# Fitting a helical minibinder to a bacterial sulfur carrier

How does a binder grip a surface that is oily in one place, charged in the next and flexible at the edge? That is the problem posed by the bacterial molybdopterin synthase sulfur carrier subunit, where hydrophobic strand residues lie among arginines, an acidic loop and a glycine-rich tail.

Target sequence: MTVTVRVPAALRALAGGRSELAAPAGRLRDVLDAVGRESPALLERVVDAGALRRHVNVFVNDEDVRFRELLDTPVRDGDRVTIVPAIGGGW

The binder has 80 residues and meets the target with two helices.

Starting sequence: SSEEEREREIREIKREMEEDFQLVIKRKVRRRVIRILRRNGGNLSADEIERLKRRLRREYERRYAKQFYANFRRVVRQMQ

Here is the predicted structure of the unmutated complex.
């Protein structure tokens, strides 16, 4: 359990004000499912019907998962997952 | 004092949002470079690609600066 999920300031209310959440390593979908057990509302803002929502970007370390395997992207111990609202889509 | 503490918190949030903004800019630049390379048959040198990346980064930063600051102000208001 050594994956850090950073919650952007715009979404921290959905995570009880927390800026970071811990999750087990695995595929990104498993990491986000762990986040959703802590905050279903946060997960709902990131994923819809098994796909990343259009108005959010998700990075594993510095790499956007849209250039990787999307929700199947491997996330390893010590990795950071960063959730970022898309520019141009207000929050 | 609580005023000093609030100012520090606001500065930290701005720094975090600036980092996020740069990640999004990096993504937009990469996507645009890939499209340009596809249209030109991949015929740019490494130096040309680096100059293109720098130009695009400045363009996207300027283009989205207003939205960034609007988002930042919104976040600060929601803290209260």
């Amino acid at each position: 359990m050594t994956v850090t999920v950073r919650v952007p300031a715009a979404l921290r209310a959905l995570a009880g004000g927390r800026s970071e959440l811990a999750a087990p390593a695995g595929r990104l979908r498993d990491v986000l499912d762990a986040v959703g057990r802590e905050s279903p509302a946060l997960l709902e803002r990131v994923v819809d019907a098994g796909a990343l929502r259009r108005h959010v970007n998700v990075f594993v370390n510095d790499e956007d998962v849209r250039f990787r395997e999307l929700l199947d992207t491997p996330v390893r111990d010590g990795d950071r997952v960063t959730i970022v609202p898309a520019i141009g889509g207000g929050w | 004092s609580s005023e000093e503490e609030r100012e520090r918190e606001i500065r930290e949030i701005k720094r975090e949002m600036e980092e996020d903004f740069q990640l999004v800019i990096k993504r937009k630049v990469r996507r645009r470079v890939i499209r340009i390379l596809r249209r030109n048959g991949g015929n740019l040198s490494a130096d040309e690609i680096e100059r293109l990346k720098r130009r695009l980064r400045r363009e996207y930063e300027r283009r989205y600066a207003k939205q960034f600051y609007a988002n930042f102000r919104r976040v600060v208001r929601q803290m209260q």

Each variant is made from, and compared with, the best design so far, called the working design. All structures and changes in binding described here are computed predictions, unconfirmed by measurement.

## 1. E16Q

Q: Glu16, on the binder's first helix, forms a salt bridge with target Arg12. Should we worry that E16Q might hurt binding?

A: Yes, binding is predicted to worsen. The variant cannot be placed reliably on the target, so its contacts are unknown. Glutamine keeps the size of glutamate but drops the charge, which suggests that the charge matters. Glu16 stays.

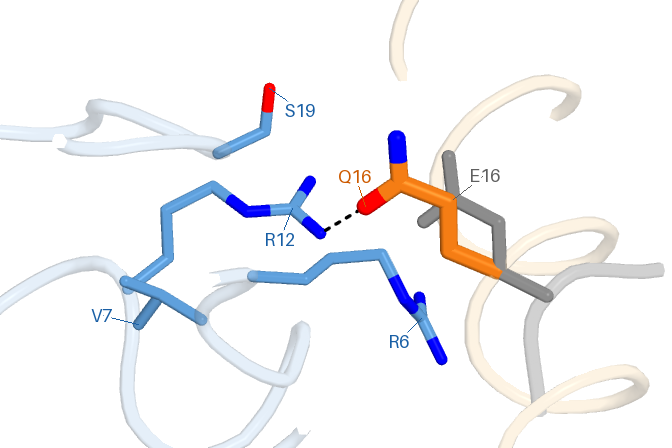
E16Q near target Arg6, Val7, Arg12 and Ser19, with the old side chain in gray, the new one in orange and target residues in blue. Only one of the repeated predictions is pictured each time, with dashes for its possible hydrogen bonds; a bond that most other predictions lack is treated as absent in the text.

## 2. R30Y

Q: Binder Arg30, on the first helix, pairs with target Glu63 and rests against target Phe67. Is R30Y an upgrade?

A: No, the prediction is more of a sidegrade. Tyrosine keeps the Phe67 contact without the salt bridge, and binder Lys28 leaves target Ile87. Contact between the aromatic rings may offset those losses. The working design is unchanged.

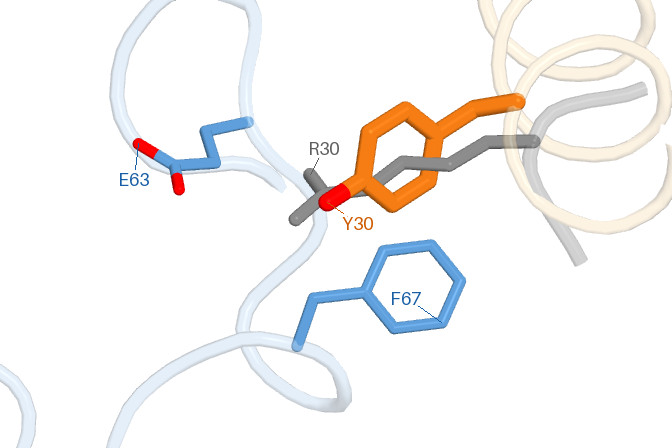
R30Y beside target Glu63 and Phe67.

## 3. D20G

Q: Asp20, on the binder's first helix, forms a salt bridge with target Arg6 and touches target Val84. Could D20G boost affinity?

A: No, it is expected to reduce binding, and no dependable bound structure emerges. Glycine removes the side chain, and this design probably has nothing to make up for the missing contacts. The replacement is dropped.

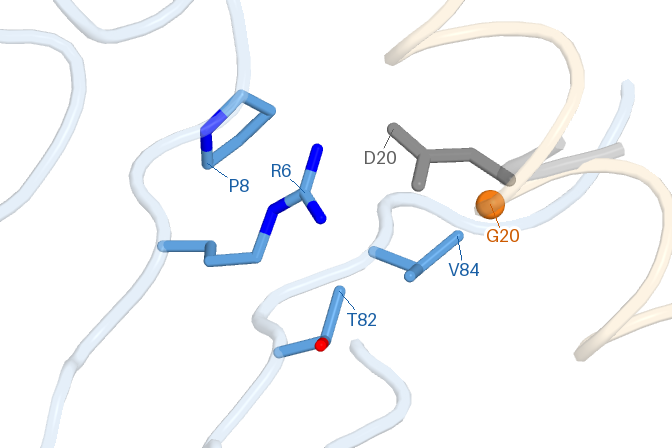
D20G with target Arg6, Pro8, Thr82 and Val84.

## 4. I13V+N71D

Q: Binder Ile13, on the first helix, grazes target Ala9 and Arg12, while Asn71, on the second, has no lasting target contact. Does I13V+N71D retain, exceed or fall short of the working design's binding?

A: It is predicted to exceed it, and both replacements are carried forward. Val13 just brushes Ala9. Asp71 hydrogen-bonds to the backbone of target Gly88 and lies against target Trp91, while binder Lys28 loses target Ile87. A new hold on the tail is a plausible explanation, but the replacements arrive together, so neither can claim the gain.

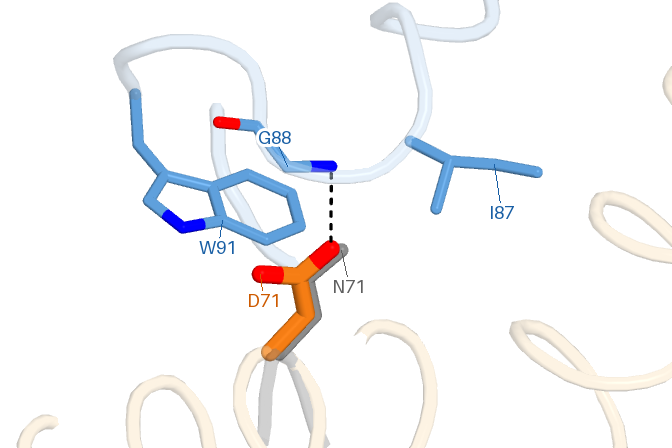
N71D with target Ile87, Gly88 and Trp91.

## 5. F68M+D71E

Q: On the binder's second helix, Phe68 skims target Ile87, and Asp71 engages target Gly88 and Trp91. How should F68M+D71E rank against the working design?

A: Level with it in predicted binding, so neither replacement is kept. Met68 meets Trp91, and Glu71 touches Ile87 without the backbone hydrogen bond. Binder Phe21 and Val24 switch from Ile87 to Trp91, binder Tyr64 loses Ile87, and binder Glu16 gains a salt bridge with target Arg6. The tail seems to trade one arrangement for a comparable one.

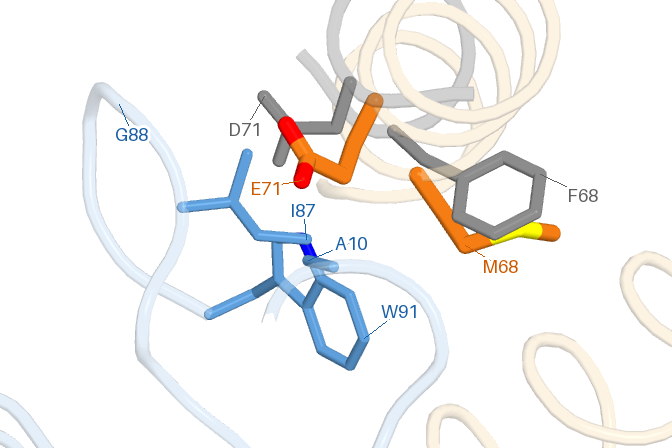
F68M+D71E with target Ala10, Ile87, Gly88 and Trp91.

## 6. D20E+V75K

Q: Binder Asp20 contacts target Arg6 and Val84, and Val75, on the second helix, sits against target Ala10 and Trp91. Does the design bind better with D20E+V75K?

A: No, predicted binding is far worse, with no trustworthy placement on the target. Lysine brings a charge into a nonpolar contact, and glutamate may be too long for its spot. This variant alone cannot divide the blame, and both are discarded.

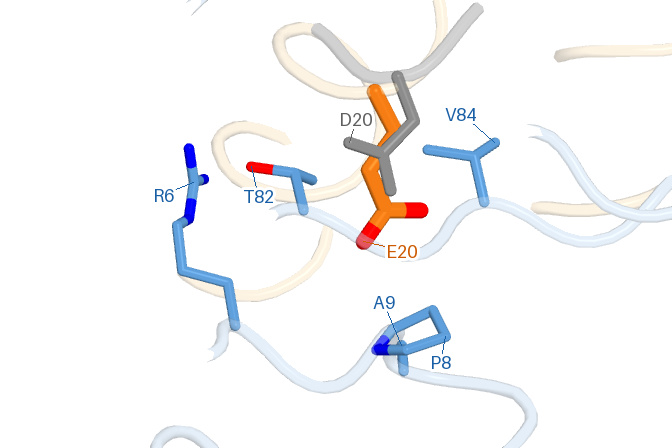
D20E, from the paired replacement, with target Arg6, Pro8, Ala9, Thr82 and Val84.

## 7. D20E

Q: Now only binder Asp20, the partner of target Arg6 and Val84, changes. Is there reason to fear that D20E harms binding?

A: Yes, binding is predicted to weaken, and the bound structure is again uncertain. The charge is preserved, so the extra length is the likely problem. The drop is smaller than with D20E+V75K, suggesting that Lys75 adds damage in that pair. Asp20 stays.

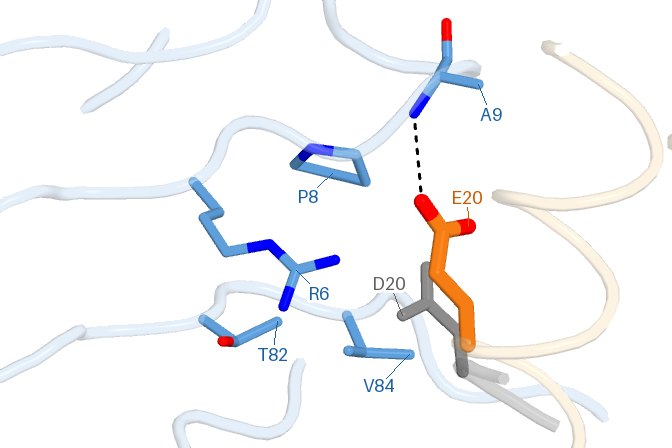
D20E with target Arg6, Pro8, Ala9, Thr82 and Val84.

## 8. D20Y

Q: D20Y puts an aromatic ring where binder Asp20 meets target Arg6 and Val84. Is it an upgrade?

A: No, it is a predicted downgrade and is set aside. There is no reliable complex to inspect, but tyrosine gives up the salt bridge and may be too bulky to sit so close to the target's strands.

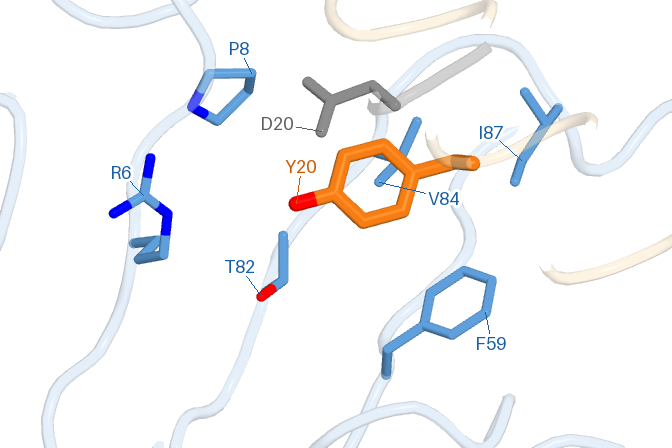
D20Y with target Arg6, Pro8, Phe59, Thr82, Val84 and Ile87.

## 9. R27S

Q: Arg27, on the binder's first helix, lies against target Asp64 in a salt bridge, with target Arg66 close by. Could R27S raise affinity?

A: Yes, the predicted gain is large, and Ser27 joins the working design. Serine still touches Asp64 and now hydrogen-bonds to it, while binder Ile34 gains contact with target Phe67. Removing the positive charge probably relieves repulsion from Arg66, and the shorter side chain may let the helix settle. A salt bridge has to be judged along with its neighbours.

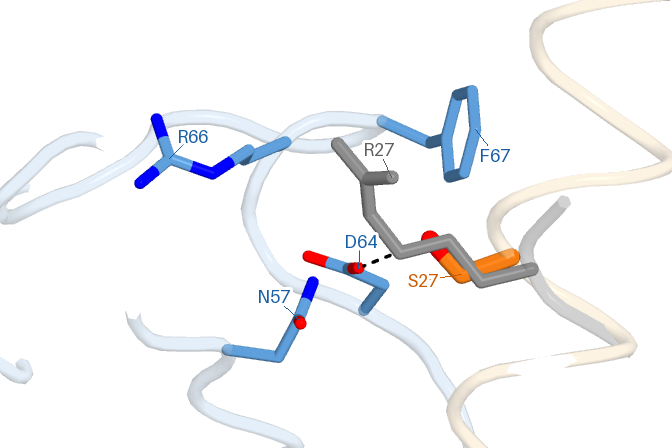
R27S with target Asn57, Asp64, Arg66 and Phe67.

## 10. I34E

Q: Ile34, late in the binder's first helix, leans on target Phe67. Does I34E match, beat or trail the working design?

A: It matches it in modelled binding. Glutamate also touches Phe67, perhaps using its carbon stem while the charge stays in water. Ile34 is retained.

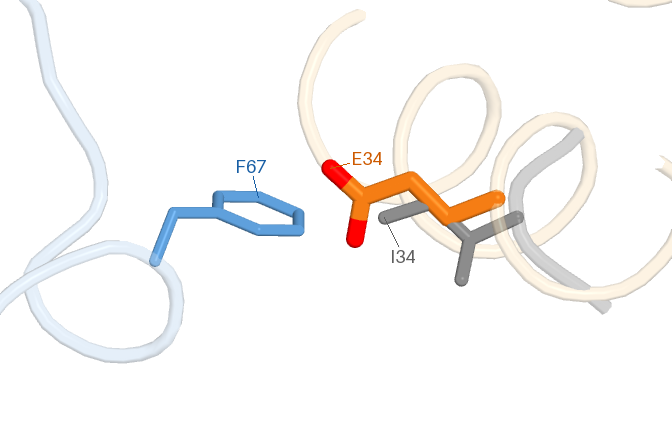
I34E beside target Phe67.

## 11. R15A

Q: Arg15, on the binder's first helix, makes no consistent contact with the target. Where should R15A rank?

A: Level with the working design in predicted binding. Alanine does not engage the target either, so this side chain probably contributes little to the interface. The replacement is not kept.

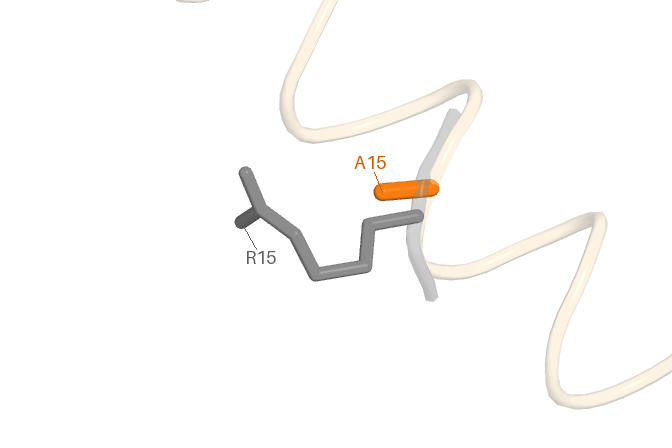
R15A, with no target residue near enough to show.

## 12. L23Y+I34Q

Q: On the binder's first helix, Leu23 nestles against target Phe59 and Asp62, and Ile34 against target Phe67. Is binding better with L23Y+I34Q?

A: No, it is computed to be much worse, and both are dropped. Tyr23 keeps Phe59 but exchanges Asp62 for target Val84, which binder Val24 loses. Gln34 still touches Phe67, and binder Gln67 picks up target Ile87. Since position 34 tolerates glutamate, crowding by tyrosine is the likelier cause, though neither replacement is tested alone.

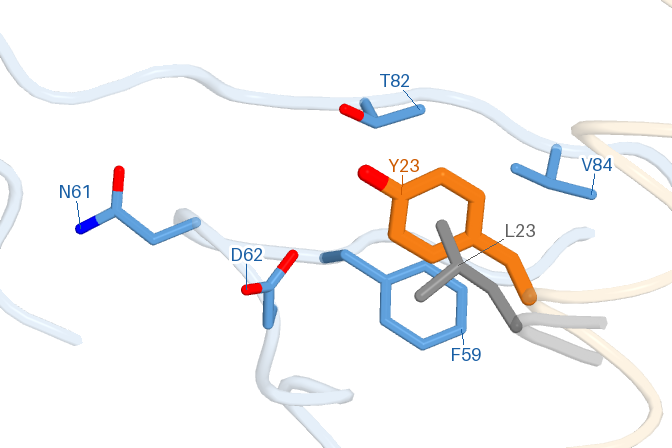
L23Y with target Phe59, Asn61, Asp62, Thr82 and Val84.

## 13. R57A

Q: Binder Arg57, on the second helix, has no stable partner on the target. Should we worry about R57A?

A: No, it is predicted to leave binding alone. Alanine also stays clear of the target, as expected for a position outside the interface. The working design stands.

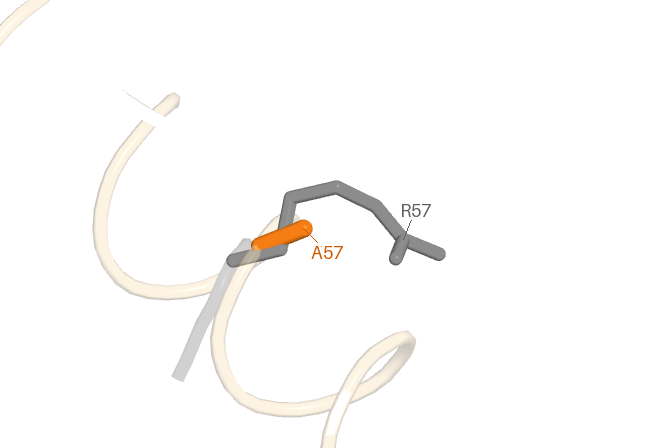
R57A, with no target residue within drawing distance.

## 14. R30K

Q: In the current working design, binder Arg30 rests on target Phe67 without a steady salt bridge. Is R30K an upgrade?

A: No, it is a computed sidegrade. Lysine keeps the Phe67 contact, and its long carbon chain seems an adequate substitute in this arrangement. Arg30 remains.

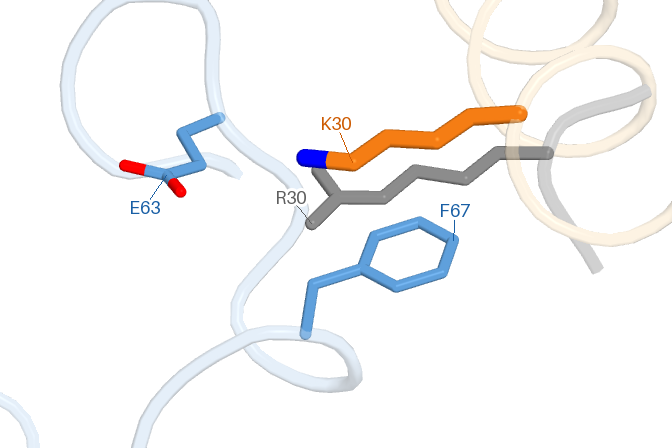
R30K beside target Glu63 and Phe67.

## 15. D71G

Q: Binder Asp71 hydrogen-bonds to the backbone of Gly88 in the target's tail. Could D71G strengthen binding?

A: No, binding is expected to stay level. Gly71 loses that bond and only brushes target Trp91. Meanwhile binder Phe21 and Phe68 gain contact with Trp91, and binder Lys28 with target Ile87, which may compensate. Asp71 stays, though its hydrogen bond appears dispensable here.

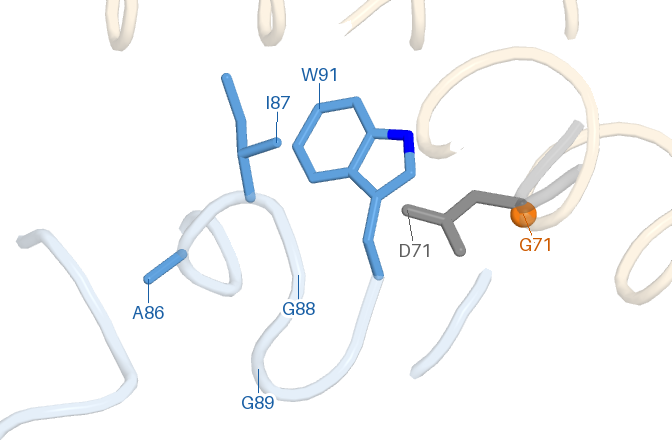
D71G with target Ala86, Ile87, Gly88, Gly89 and Trp91.

## 16. D20G

Q: Binder Asp20 still pairs with target Arg6 and touches target Val84. With I13V+R27S+N71D in place, does D20G retain, exceed or fall short of the working design's binding?

A: It exceeds it in the prediction and is carried forward. Gly20 hardly reaches Val84, and the binder shifts on the target. Binder Glu19 takes over the Arg6 salt bridge, and binder Glu16 hydrogen-bonds to the backbone of target Ala9. Binder Phe21, Val24 and Tyr64 leave target Ile87, with Phe21 moving to target Trp91.

The same replacement lowers predicted binding in the starting design. Presumably the replacements adopted since then support a new seating, for which glycine makes room.

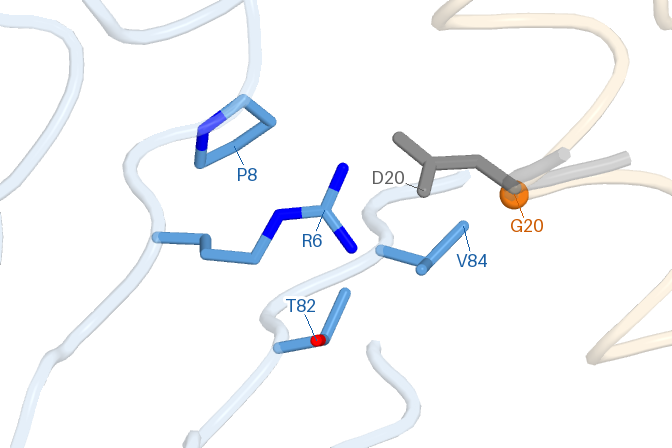
D20G with target Arg6, Pro8, Thr82 and Val84.

## 17. K26R

Q: Lys26, on the binder's first helix, has no persistent target contact. How should K26R rank against the working design?

A: Far below it in predicted binding. Arg26 gains a hydrogen bond to the backbone of target Asp62, but binder Arg30 loses its salt bridge with target Glu63, and binder Arg31 comes off target Phe67. The new bond may disturb more valuable contacts nearby. Lys26 stays.

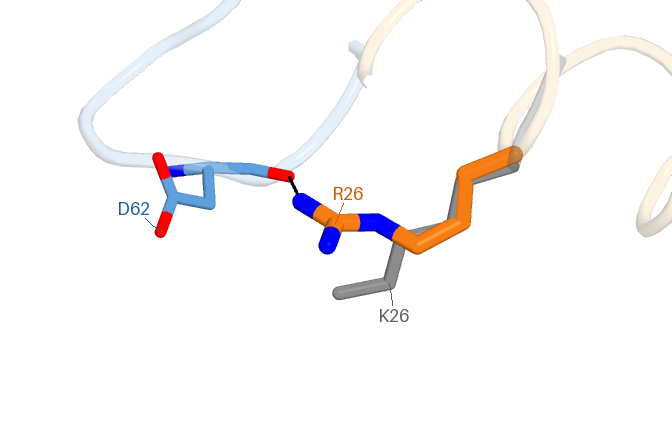
K26R beside target Asp62.

## 18. R30K

Q: Binder Arg30 now both pairs with target Glu63 and lies against target Phe67. Does this design bind better with R30K?

A: No, predicted binding is far worse, so Arg30 is kept. Lysine holds Phe67 but loses the salt bridge. Binder Phe21 and Val24 return from target Trp91 to Ile87, binder Tyr64 regains Ile87, and binder Lys28 loses its hydrogen bond to the Trp91 backbone. Earlier designs tolerate tyrosine or lysine here, so the shifted arrangement seems particularly dependent on arginine reaching Glu63.

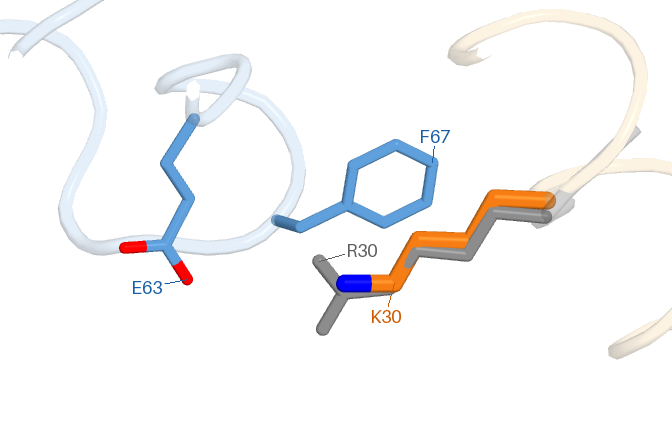
R30K with target Glu63 and Phe67.

## What this target wants from a binder

The best design is variant 16, which carries I13V+D20G+R27S+N71D. It is predicted to bind far better than the start, and its interface is modelled with confidence.

Final sequence: SSEEEREREIREVKREMEEGFQLVIKSKVRRRVIRILRRNGGNLSADEIERLKRRLRREYERRYAKQFYADFRRVVRQMQ

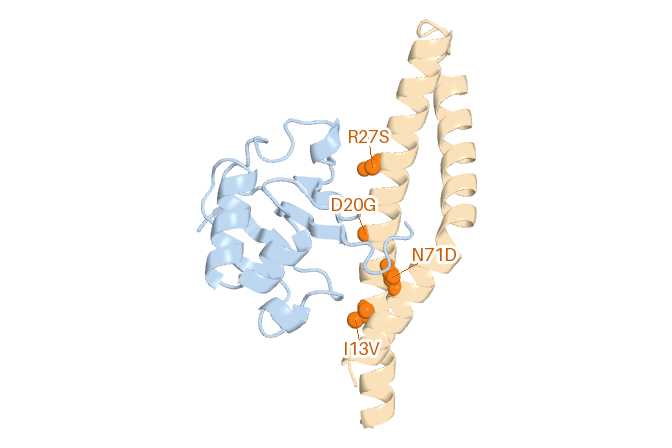
The final complex, with the target in pale blue, the binder in pale orange and side chains that differ from the start as orange spheres.

The predictions favor a hydrophobic centre, with binder Leu23 and Val24 over target Phe59 and Val24 also covering target Val84. Binder Phe21, Val24, Tyr64 and Phe68 gather around target Trp91, while binder Val13 and Val75 meet the patch formed by target Ala9 and Ala10. Binder Lys28 and Asp71 add hydrogen bonds to the tail, although position 71 accepts glycine in an earlier design.

Around that centre, they favor acidic side chains at binder positions 16 and 19 for target Arg12 and Arg6, a small, neutral hydrogen-bonding residue at 27 for target Asp64, and arginine at 30 for target Glu63 and Phe67. Binder Arg31 and Ile34 also cover Phe67. Position 20 depends on context: aspartate is preferred in the early designs, and glycine once Glu19 can take over its salt bridge.

The predictions argue against larger side chains at binder position 20, a neutral glutamine at 16, and arginine at 26 or 27. Less directly, they also disfavor tyrosine at 23 and lysine at 75. Because both D20G and R30K change their predicted effect as the design evolves, each side chain is best chosen for the way the binder currently sits on the target.